The target is a DHHA1 domain protein from Euryarchaeota.

Target sequence: MLAHHRSVIRGLLQYILETGVTELSHLQYIHTGDRFPDTIVGIGAGMALSKLNWKKPIMVLAAMVDEPDVTKVSMRTNEWALARGVDLQGALVEASAAVGGAGGGHRIAAGAFIPHDTEEEFIDGINRILTRQFASADTDNS

Starting binder: MSSRERRYKRKLLKDFREEAELLRDLIEGEDDPDSEDFKILVKDLAAIEKSVRSVAKSIEADDD

Folding the sequences together gives this model.
């Protein structure tokens, strides 16, 4: 079983790196569709971050096979971003609530479920919140 | 909390717990503890365990 999971995780990492993420000012994201199991998506995001623009939090959006009207969102960041005010739990809770979803987790690793038809609004919302978080840290640190 | 929001948070908790379990298995099976992949997995597990506690606490606060 571990050999299979490692193979799927490697495939997901390769998919992210070969396909490439879409970069916004404070966020990079990718849709993986229903290509990979839900449990794997977050692990792949965490592993991919160091091979991408590691200063931007990564978001992976995945389709739910059993619930096609719902998108699963997984986000990961690192200590560098936390030191600069990033709080993924706060961002996901706020942005998901605004679109009729729900989010939760921790500052460095968090997730959400959102209606499928709200993905664009949600992504832009997260980027705005992250922009605010970074700006607040710069002001305080002068 | 709405019943949809509660359902989503319970689903997040289930998913984070499953992710933590898989991360533990991957770390235990890693042959090279000095590899970058091993270090990333260890950091990810620590983060996901915090996410499990945070979501569980959020659900418990609402149930009271």
């Amino acid at each position: 079983m571990l050999a299979h999971h490692r193979s799927v995780i490697r495939g997901l990492l390769q998919y992210i790196l070969e396909t490439g993420v879409t970069e916004l000012s404070h966020l990079q994201y990718i849709h993986t569709g229903d290509r990979f199991p839900d449990t794997i998506v977050g692990i792949g995001a965490g592993m991919a971050l160091s091979k991408l623009n590691w200063k931007k939090p990564i978001m992976v959006l995945a389709a739910m096979v059993d619930e096609p009207d719902v998108t699963k969102v997984s986000m990961r960041t690192n200590e560098w971003a936390l030191a600069r005010g990033v709080d993924l739990q706060g961002a996901l809770v706020e942005a998901s609530a605004a679109v009729g979803g729900a989010g939760g987790g921790h500052r460095i690793a968090a997730g959400a479920f959102i209606p499928h038809d709200t993905e664009e609004e949600f992504i832009d919302g997260i980027n705005r919140i992250l922009t605010r978080q970074f700006a607040s840290a710069d002001t305080d640190n002068s | 909390m709405s019943s949809r929001e509660r359902r989503y948070k319970r689903k997040l908790l289930k998913d984070f717990r499953e992710e933590a379990e898989l991360l533990r298995d991957l770390i235990e099976g890693e042959d090279d503890p000095d590899s970058e992949d091993f270090k990333i997995l260890v950091k990810d597990l620590a983060a996901i365990e915090k996410s499990v506690r945070s979501v569980a606490k959020s659900i418990e606060a609402d149930d009271d």

All structures and binding outcomes here are computed predictions, and none has been measured.

Problem. The starting binder is the first template. In its first helix, Y8 rests against target V70, G101, A102 and F113, and L12 against target G103, G111, A112 and F113. What does Y8S+L12Y do?

Solution. The modelled interface deteriorates sharply, so the template stays. S8 only grazes target A102, while Y12 hydrogen-bonds to the backbone of target G103 but leaves G111 and A112. Serine probably covers too little surface, and tyrosine may be too bulky for the leucine's site; this step cannot separate the two.

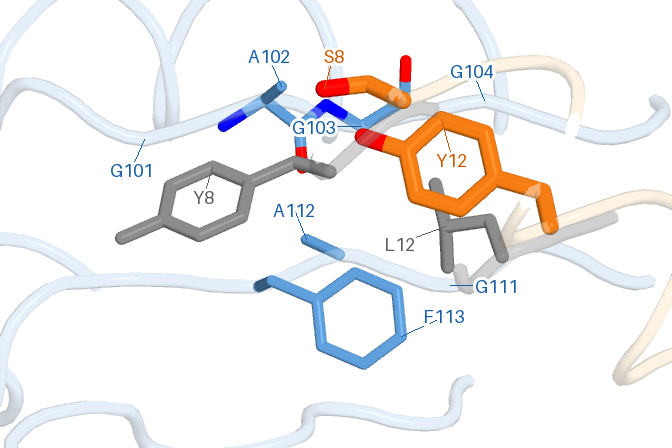
Y8S+L12Y near target G101 to G104 and F113, with old side chains gray, new ones orange and target residues blue. In every panel, a dashed line is a polar contact in that particular model; the text follows the consensus of the predictions, so the two can differ.

Problem. The same two binder residues flank the ring of target F113. How does Y8M+L12M fare?

Solution. The pair is predicted to be tolerated, without displacing the template. Both methionines touch target F113, with M8 also reaching A102 and M12 reaching G103 and G104. Flexible nonpolar chains seem able to cover this patch adequately.

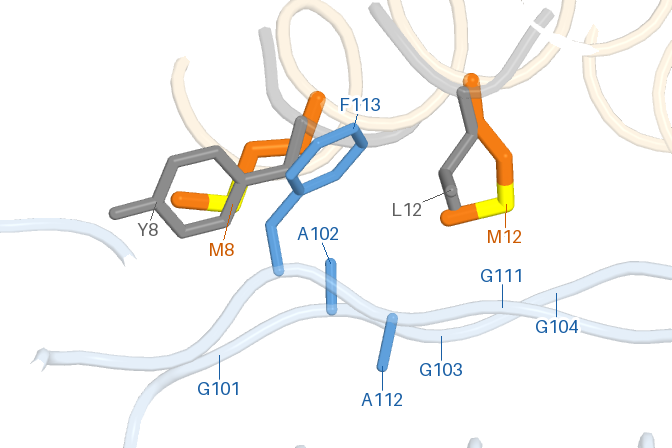
Y8M+L12M beside target A102, G103, G104 and F113.

Problem. Farther along the first helix from L12 and its patch around target F113, L26 lies against target R6 and makes a backbone hydrogen bond to it. What follows from L12P+L26K?

Solution. It comes out far behind in the prediction and is dropped. P12 retains only target F113. K26 touches target R6 and I9 but brings its positive charge near R10, and the salt bridge from binder E30 to target R6 disappears. Proline, lacking an amide hydrogen, probably strains the helix, and charge repulsion may add to the cost.

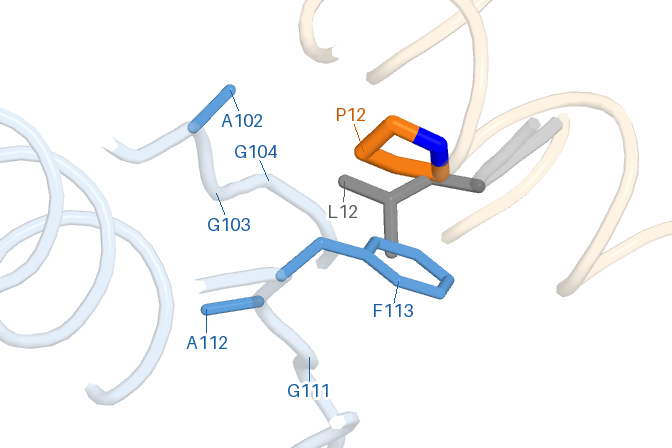
L12P near target G103, G111, A112 and F113.

Problem. In the first helix, K9 merely brushes target A102 and G103, and G29 brushes target R6. Does K9L+G29V change anything?

Solution. The predicted result is about level, and the template stands. L9 settles against target A102 and V29 against target L2, while binder L26 loses its hydrogen bond to target R6. The added contacts may be too peripheral to matter much.

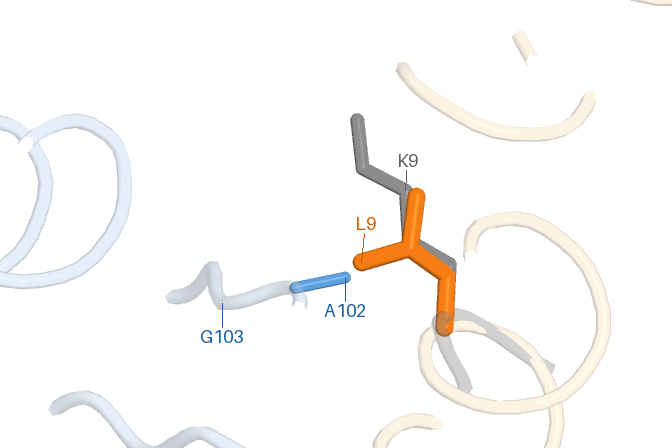
K9L beside target A102 and G103.

Problem. R4, early in the first helix, hydrogen-bonds to the backbone of target G100, while L12 sits among target G103, G111, A112 and F113. What is expected of R4Q+L12P?

Solution. The pair is predicted to be severely damaging and is discarded. Q4 loses the hydrogen bond, and P12 keeps target G103 and F113 but not G111 or A112. Proline has now accompanied two large setbacks with different partners, making it the likelier cause.

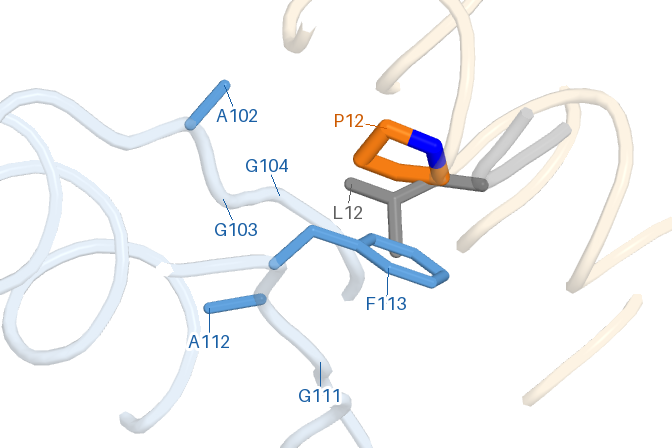
L12P with target G103, G111, A112 and F113.

Problem. I48, in the second helix, has only slight contact with target R76 and A109, whereas L12 nestles beside target F113. How does L12Y+I48F compare with the template?

Solution. It is predicted to impair binding greatly, and is not kept. F48 leans on target R76, and Y12 again bonds to the backbone of target G103 while giving up G111 and A112. Methionine gave up those contacts harmlessly, so the bulk and rigidity of tyrosine are a better suspect than their loss.

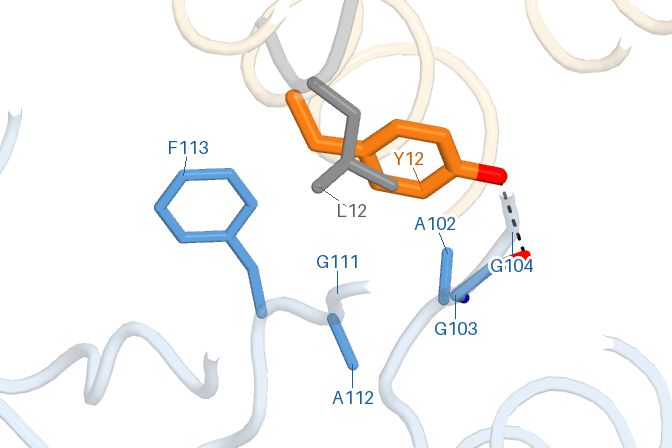
L12Y among target G103, G104, G111 and F113.

Problem. D25, in the first helix, touches target L2. S51, in the second, lies against target G105 and hydrogen-bonds to the backbone of H106 and A109. What happens with D25K+S51A?

Solution. The modelled interface is about as good as before, and the template remains. K25 scarcely reaches target L2, and A51 stays against target G105 without the hydrogen bonds. The serine's hydroxyl therefore appears dispensable.

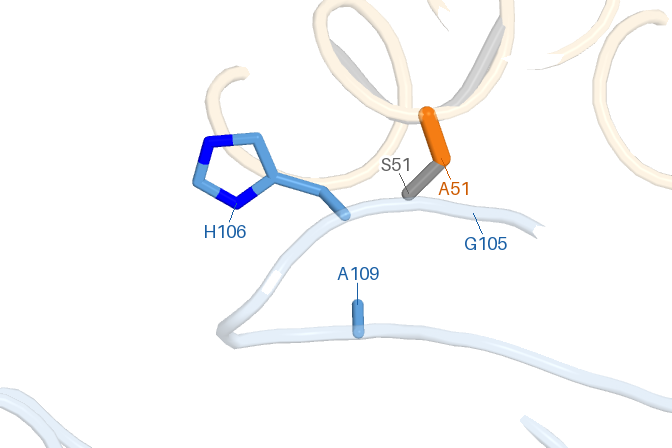
S51A beside target G105, H106 and A109.

Problem. A47 sits one turn before S51 and skims target H106, I108 and A109, along the loop to which the serine hydrogen-bonds. What does A47I+S51L bring?

Solution. The design comes out behind in the prediction and is set aside. I47 meets target I108, and L51 meets G105 and A109, but binder F16 loses target G105 and A110. Since alanine is tolerated at 51, the likely problem is size: larger side chains may hold the binder away from this loop.

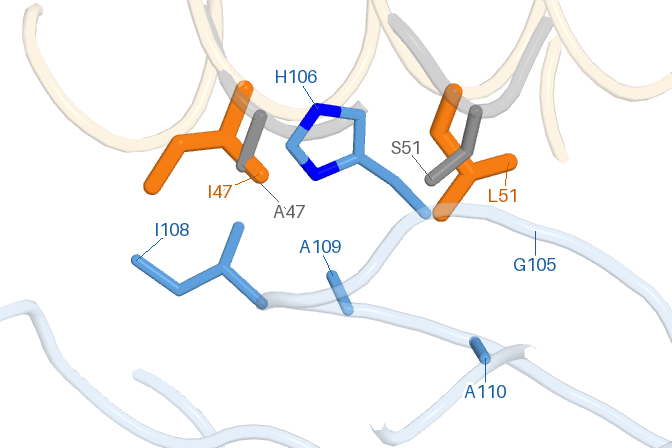
A47I+S51L against target G105, H106, I108 and A109.

Problem. K11, in the first helix, lies along target M64 and F113. E30, in the binder's connecting loop, forms a salt bridge with target R6. What is the effect of K11M+E30R?

Solution. The pair is predicted to be neutral, leaving the template in place. M11 keeps target F113, presumably because it resembles the nonpolar stem of lysine. R30 hardly contacts target R6, suggesting that this outlying salt bridge contributes little.

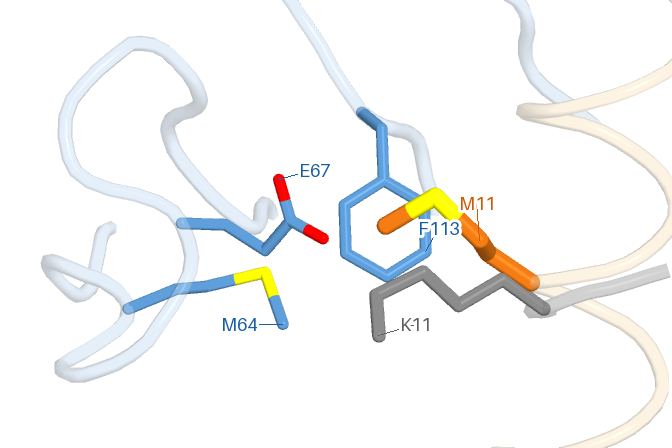
K11M near target M64, E67 and F113.

Problem. In the first helix, E5 rests on target A102, and E18 just reaches target T39. How does E5Q+E18R fare?

Solution. The modelled interface improves, and this design becomes the template. Q5 lies against target G100 and hydrogen-bonds to the backbone of G101, while R18 rests on target T39. A neutral amide can donate hydrogen bonds as well as accept them, which may suit exposed backbone. Replacing an acid near target D38 with a base may also help, though neither mutation is tested alone.

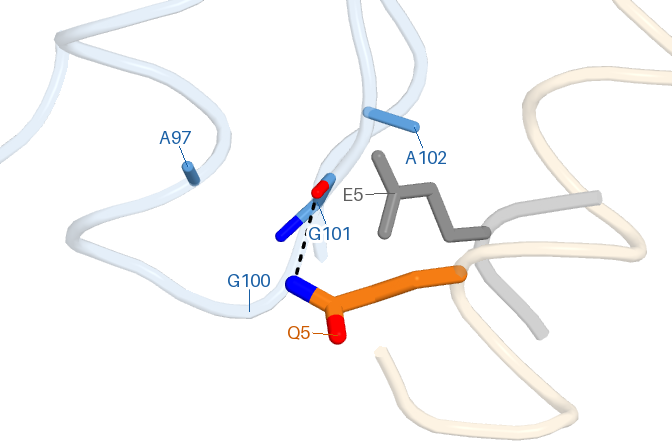
E5Q beside target G100, G101 and A102.

Problem. In the second helix, D37 contacts target M47, and L41 lightly touches target I43. What does D37E+L41M do to the new template?

Solution. The prediction hardly moves, and the mutations are not adopted. E37 largely withdraws from target M47 while M41 takes up contact with it, so these conservative changes may simply trade one contact for another.

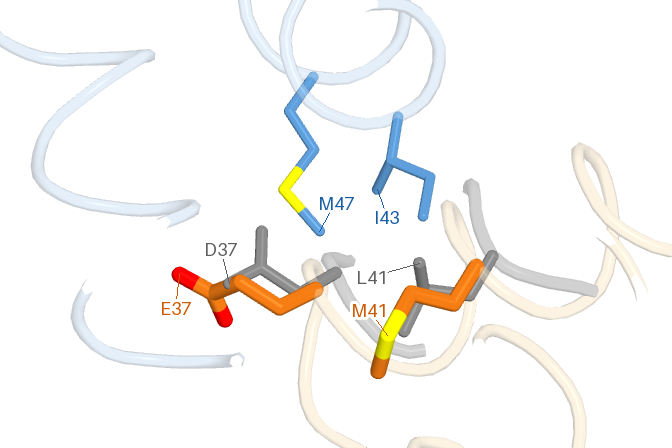
D37E+L41M near target I43 and M47.

Problem. E19, in the first helix, touches target I43 and forms a salt bridge with R76. I40, in the second, touches target M47. What comes of E19Q+I40F?

Solution. The pair is predicted to be advantageous and joins the template. Q19 holds target R76 through a hydrogen bond, and binder D44 now contacts that arginine too. F40 spreads across target I43, G46 and M47, where the glycine plausibly leaves room for a ring. These gains apparently outweigh the lost contact between binder L26 and target R6, but the credit cannot be divided between the mutations.

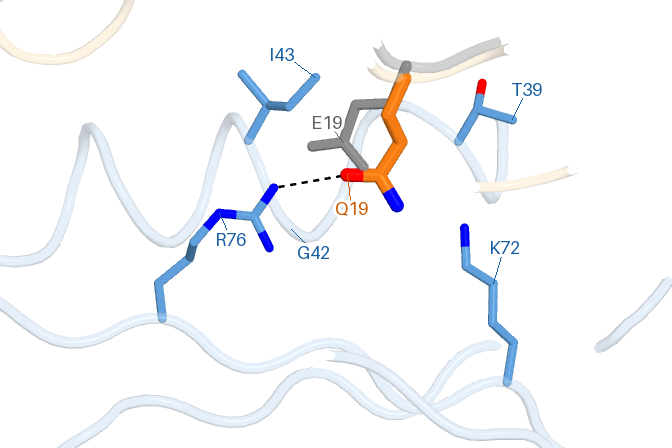
E19Q near target I43, K72 and R76.

Problem. Q5 lies along target G100 and G101, bonding to the latter's backbone, and L23, in the same helix, rests against target I43. How does Q5M+L23K compare?

Solution. It is predicted to impair binding, so the template is unchanged. M5 touches target A97 and G100 but loses the hydrogen bond. K23 still reaches target I43, yet places a positive charge near R76, which binder D44 no longer contacts. Either the missing bond or the repulsion could be responsible.

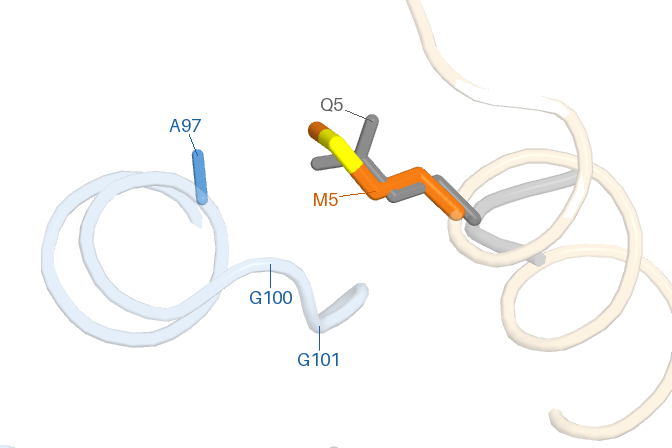
Q5M beside target A97, G100 and G101.

Problem. Q19 hydrogen-bonds to target R76, and the backbone of G29, at the end of the first helix, now bonds to target R6. What is the result of Q19K+G29A?

Solution. The modelled interface deteriorates, and the pair is dropped. K19 finds a hydrogen bond to target S74 but sits close to the positive K72 and R76. A29 touches target L2 and loses the bond to R6. Repulsion is a plausible cause, since both glutamate and glutamine at 19 pair with the arginine.

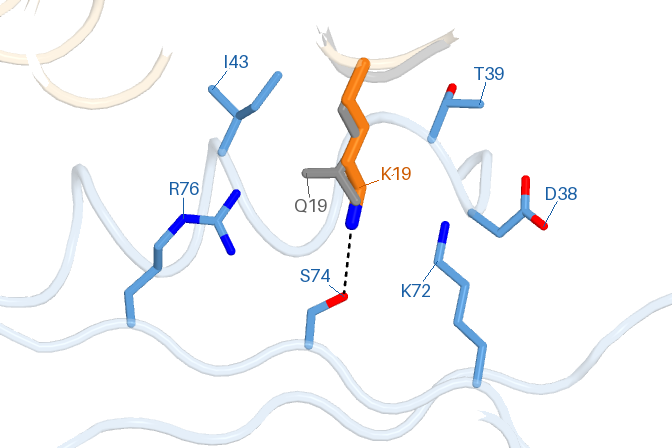
Q19K among target K72, S74 and R76.

Problem. With L23 against target I43 and G29 bonded to target R6, what does L23Y+G29L do?

Solution. It comes out behind the template in the prediction and is not retained. Y23 keeps target I43 and hydrogen-bonds to R76, while L29 exchanges target R6 for L2. Binder F40 loses target I43, and binder D37 loses target M47, so tyrosine may crowd the second helix. Valine at 29 was tolerated earlier, but that template lacked the G29 hydrogen bond, so its loss could also matter.

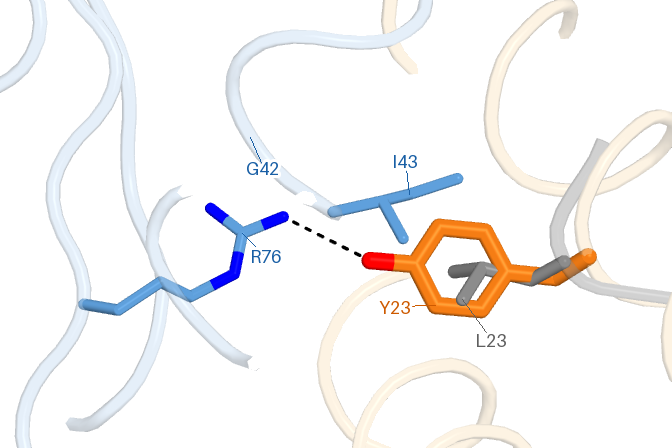
L23Y near target G42, I43 and R76.

Problem. In the second helix, K50 lies against target H106, and S54 only grazes target G105. Does K50L+S54T make a difference?

Solution. The pair is predicted to be tolerated, with no gain to carry forward. L50 keeps target H106, and T54 remains at the fringe of target G105. The contact at 50 seems to need a carbon chain more than a charge.

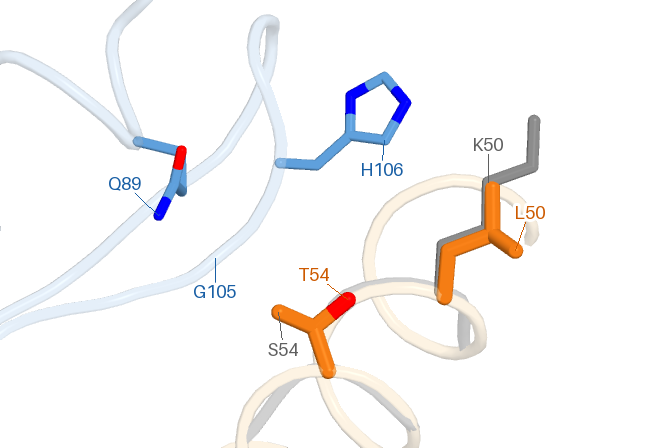
K50L+S54T beside target G105 and H106.

Problem. D25 touches target L2, while L41, within the second helix, skims target I43 and M47. What follows from D25E+L41P?

Solution. The modelled interface deteriorates greatly, and the template stays. E25 makes little contact with target L2, P41 has no stable contact, and the binder shifts on the target. Lysine at 25 and methionine at 41 were both tolerated, which points to proline distorting the helix beside binder F40.

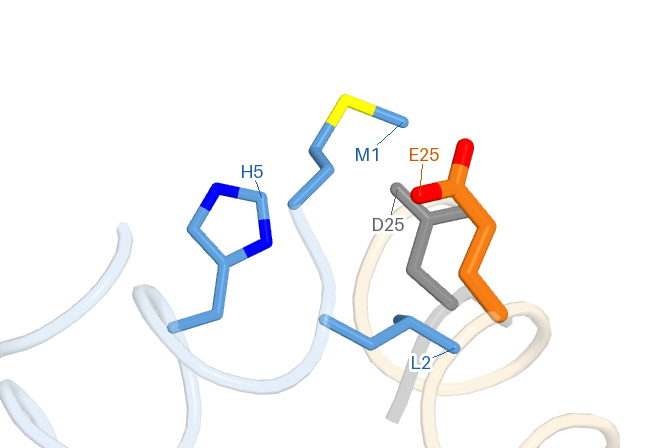
D25E near target M1, L2 and H5.

Problem. D25 still contacts target L2, and S51 still fits against target G105, bonding to the backbone of H106 and A109. How does D25L+S51L fare?

Solution. The pair is predicted to be heavily damaging and is rejected. L25 only brushes target L2 and H5. L51 touches target G105 without hydrogen bonds, and binder F16 again loses that glycine. This repetition suggests that leucine crowds the loop, although the mutation at 25 may contribute.

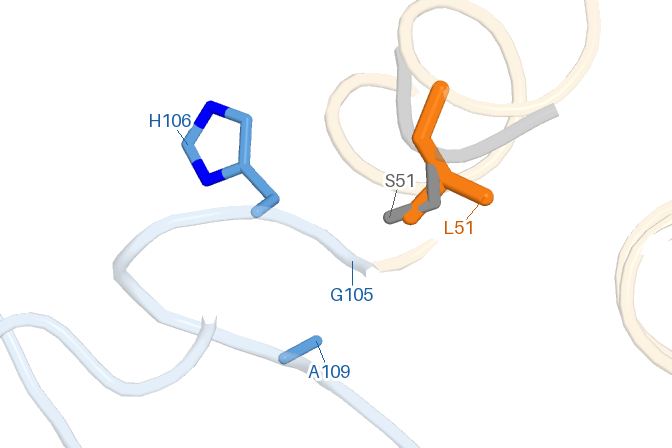
S51L with target G105, H106 and A109.

Problem. One turn beyond S51 and its bonds to target H106 and A109, V55 rests on target G104. What does S51A+V55L do?

Solution. The design comes out about even in the prediction, and the template holds. A51 keeps target G105, while L55 has no lasting target contact. Small size again seems sufficient at 51, and the contact at 55 appears expendable.

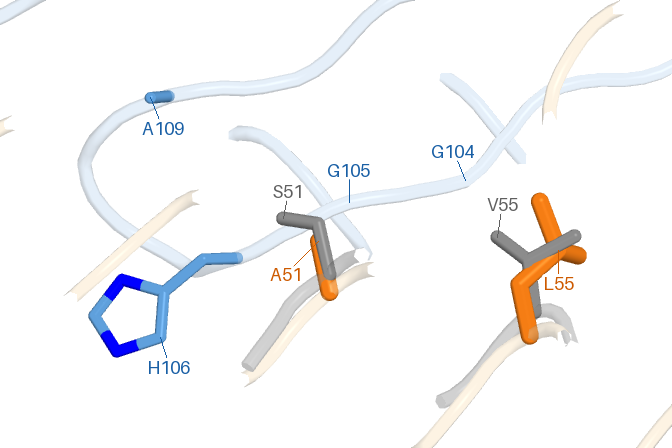
S51A+V55L near target G104, G105, H106 and A109.

The best design overall carries E5Q+E18R+E19Q+I40F. It comes out far ahead of the starting binder in the prediction, with a confidently modelled interface.

Final binder: MSSRQRRYKRKLLKDFRRQAELLRDLIEGEDDPDSEDFKFLVKDLAAIEKSVRSVAKSIEADDD

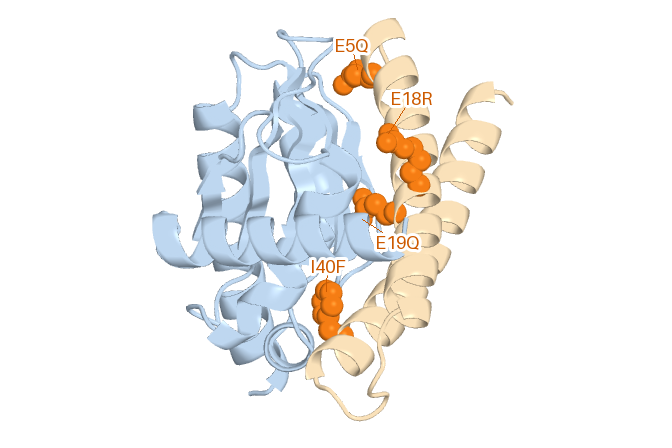
The whole final complex, with the target pale blue, the binder pale orange and side chains that differ from the start as orange spheres.

On this target, the predictions favor nonpolar side chains at binder positions 8 and 12, covering target F113 and the glycine-rich stretch beside it. Tyrosine or methionine serves at 8, and leucine or methionine at 12. Position 51 should stay small, as serine or alanine, against target G105. Binder F16 also covers that glycine, and binder R7 and D15 form salt bridges with target E67 and K72, though none of these three is varied.

The predicted gains come in pairs. One combines glutamine at 5, bonding to the backbone of target G101, with arginine at 18 by target T39. The other combines glutamine at 19, bonding to target R76, with phenylalanine at 40 over target I43, G46 and M47.

The predictions disfavor proline within the helices, tyrosine at 12, leucine at 51, and lysine at 19 or 23 near target R76, each judged alongside a second mutation. Leucine at 23 and glycine at 29 are the safer choices. Extra contacts alone promise little: the modelled interface favors side chains that fit the available space and respect the nearby charges.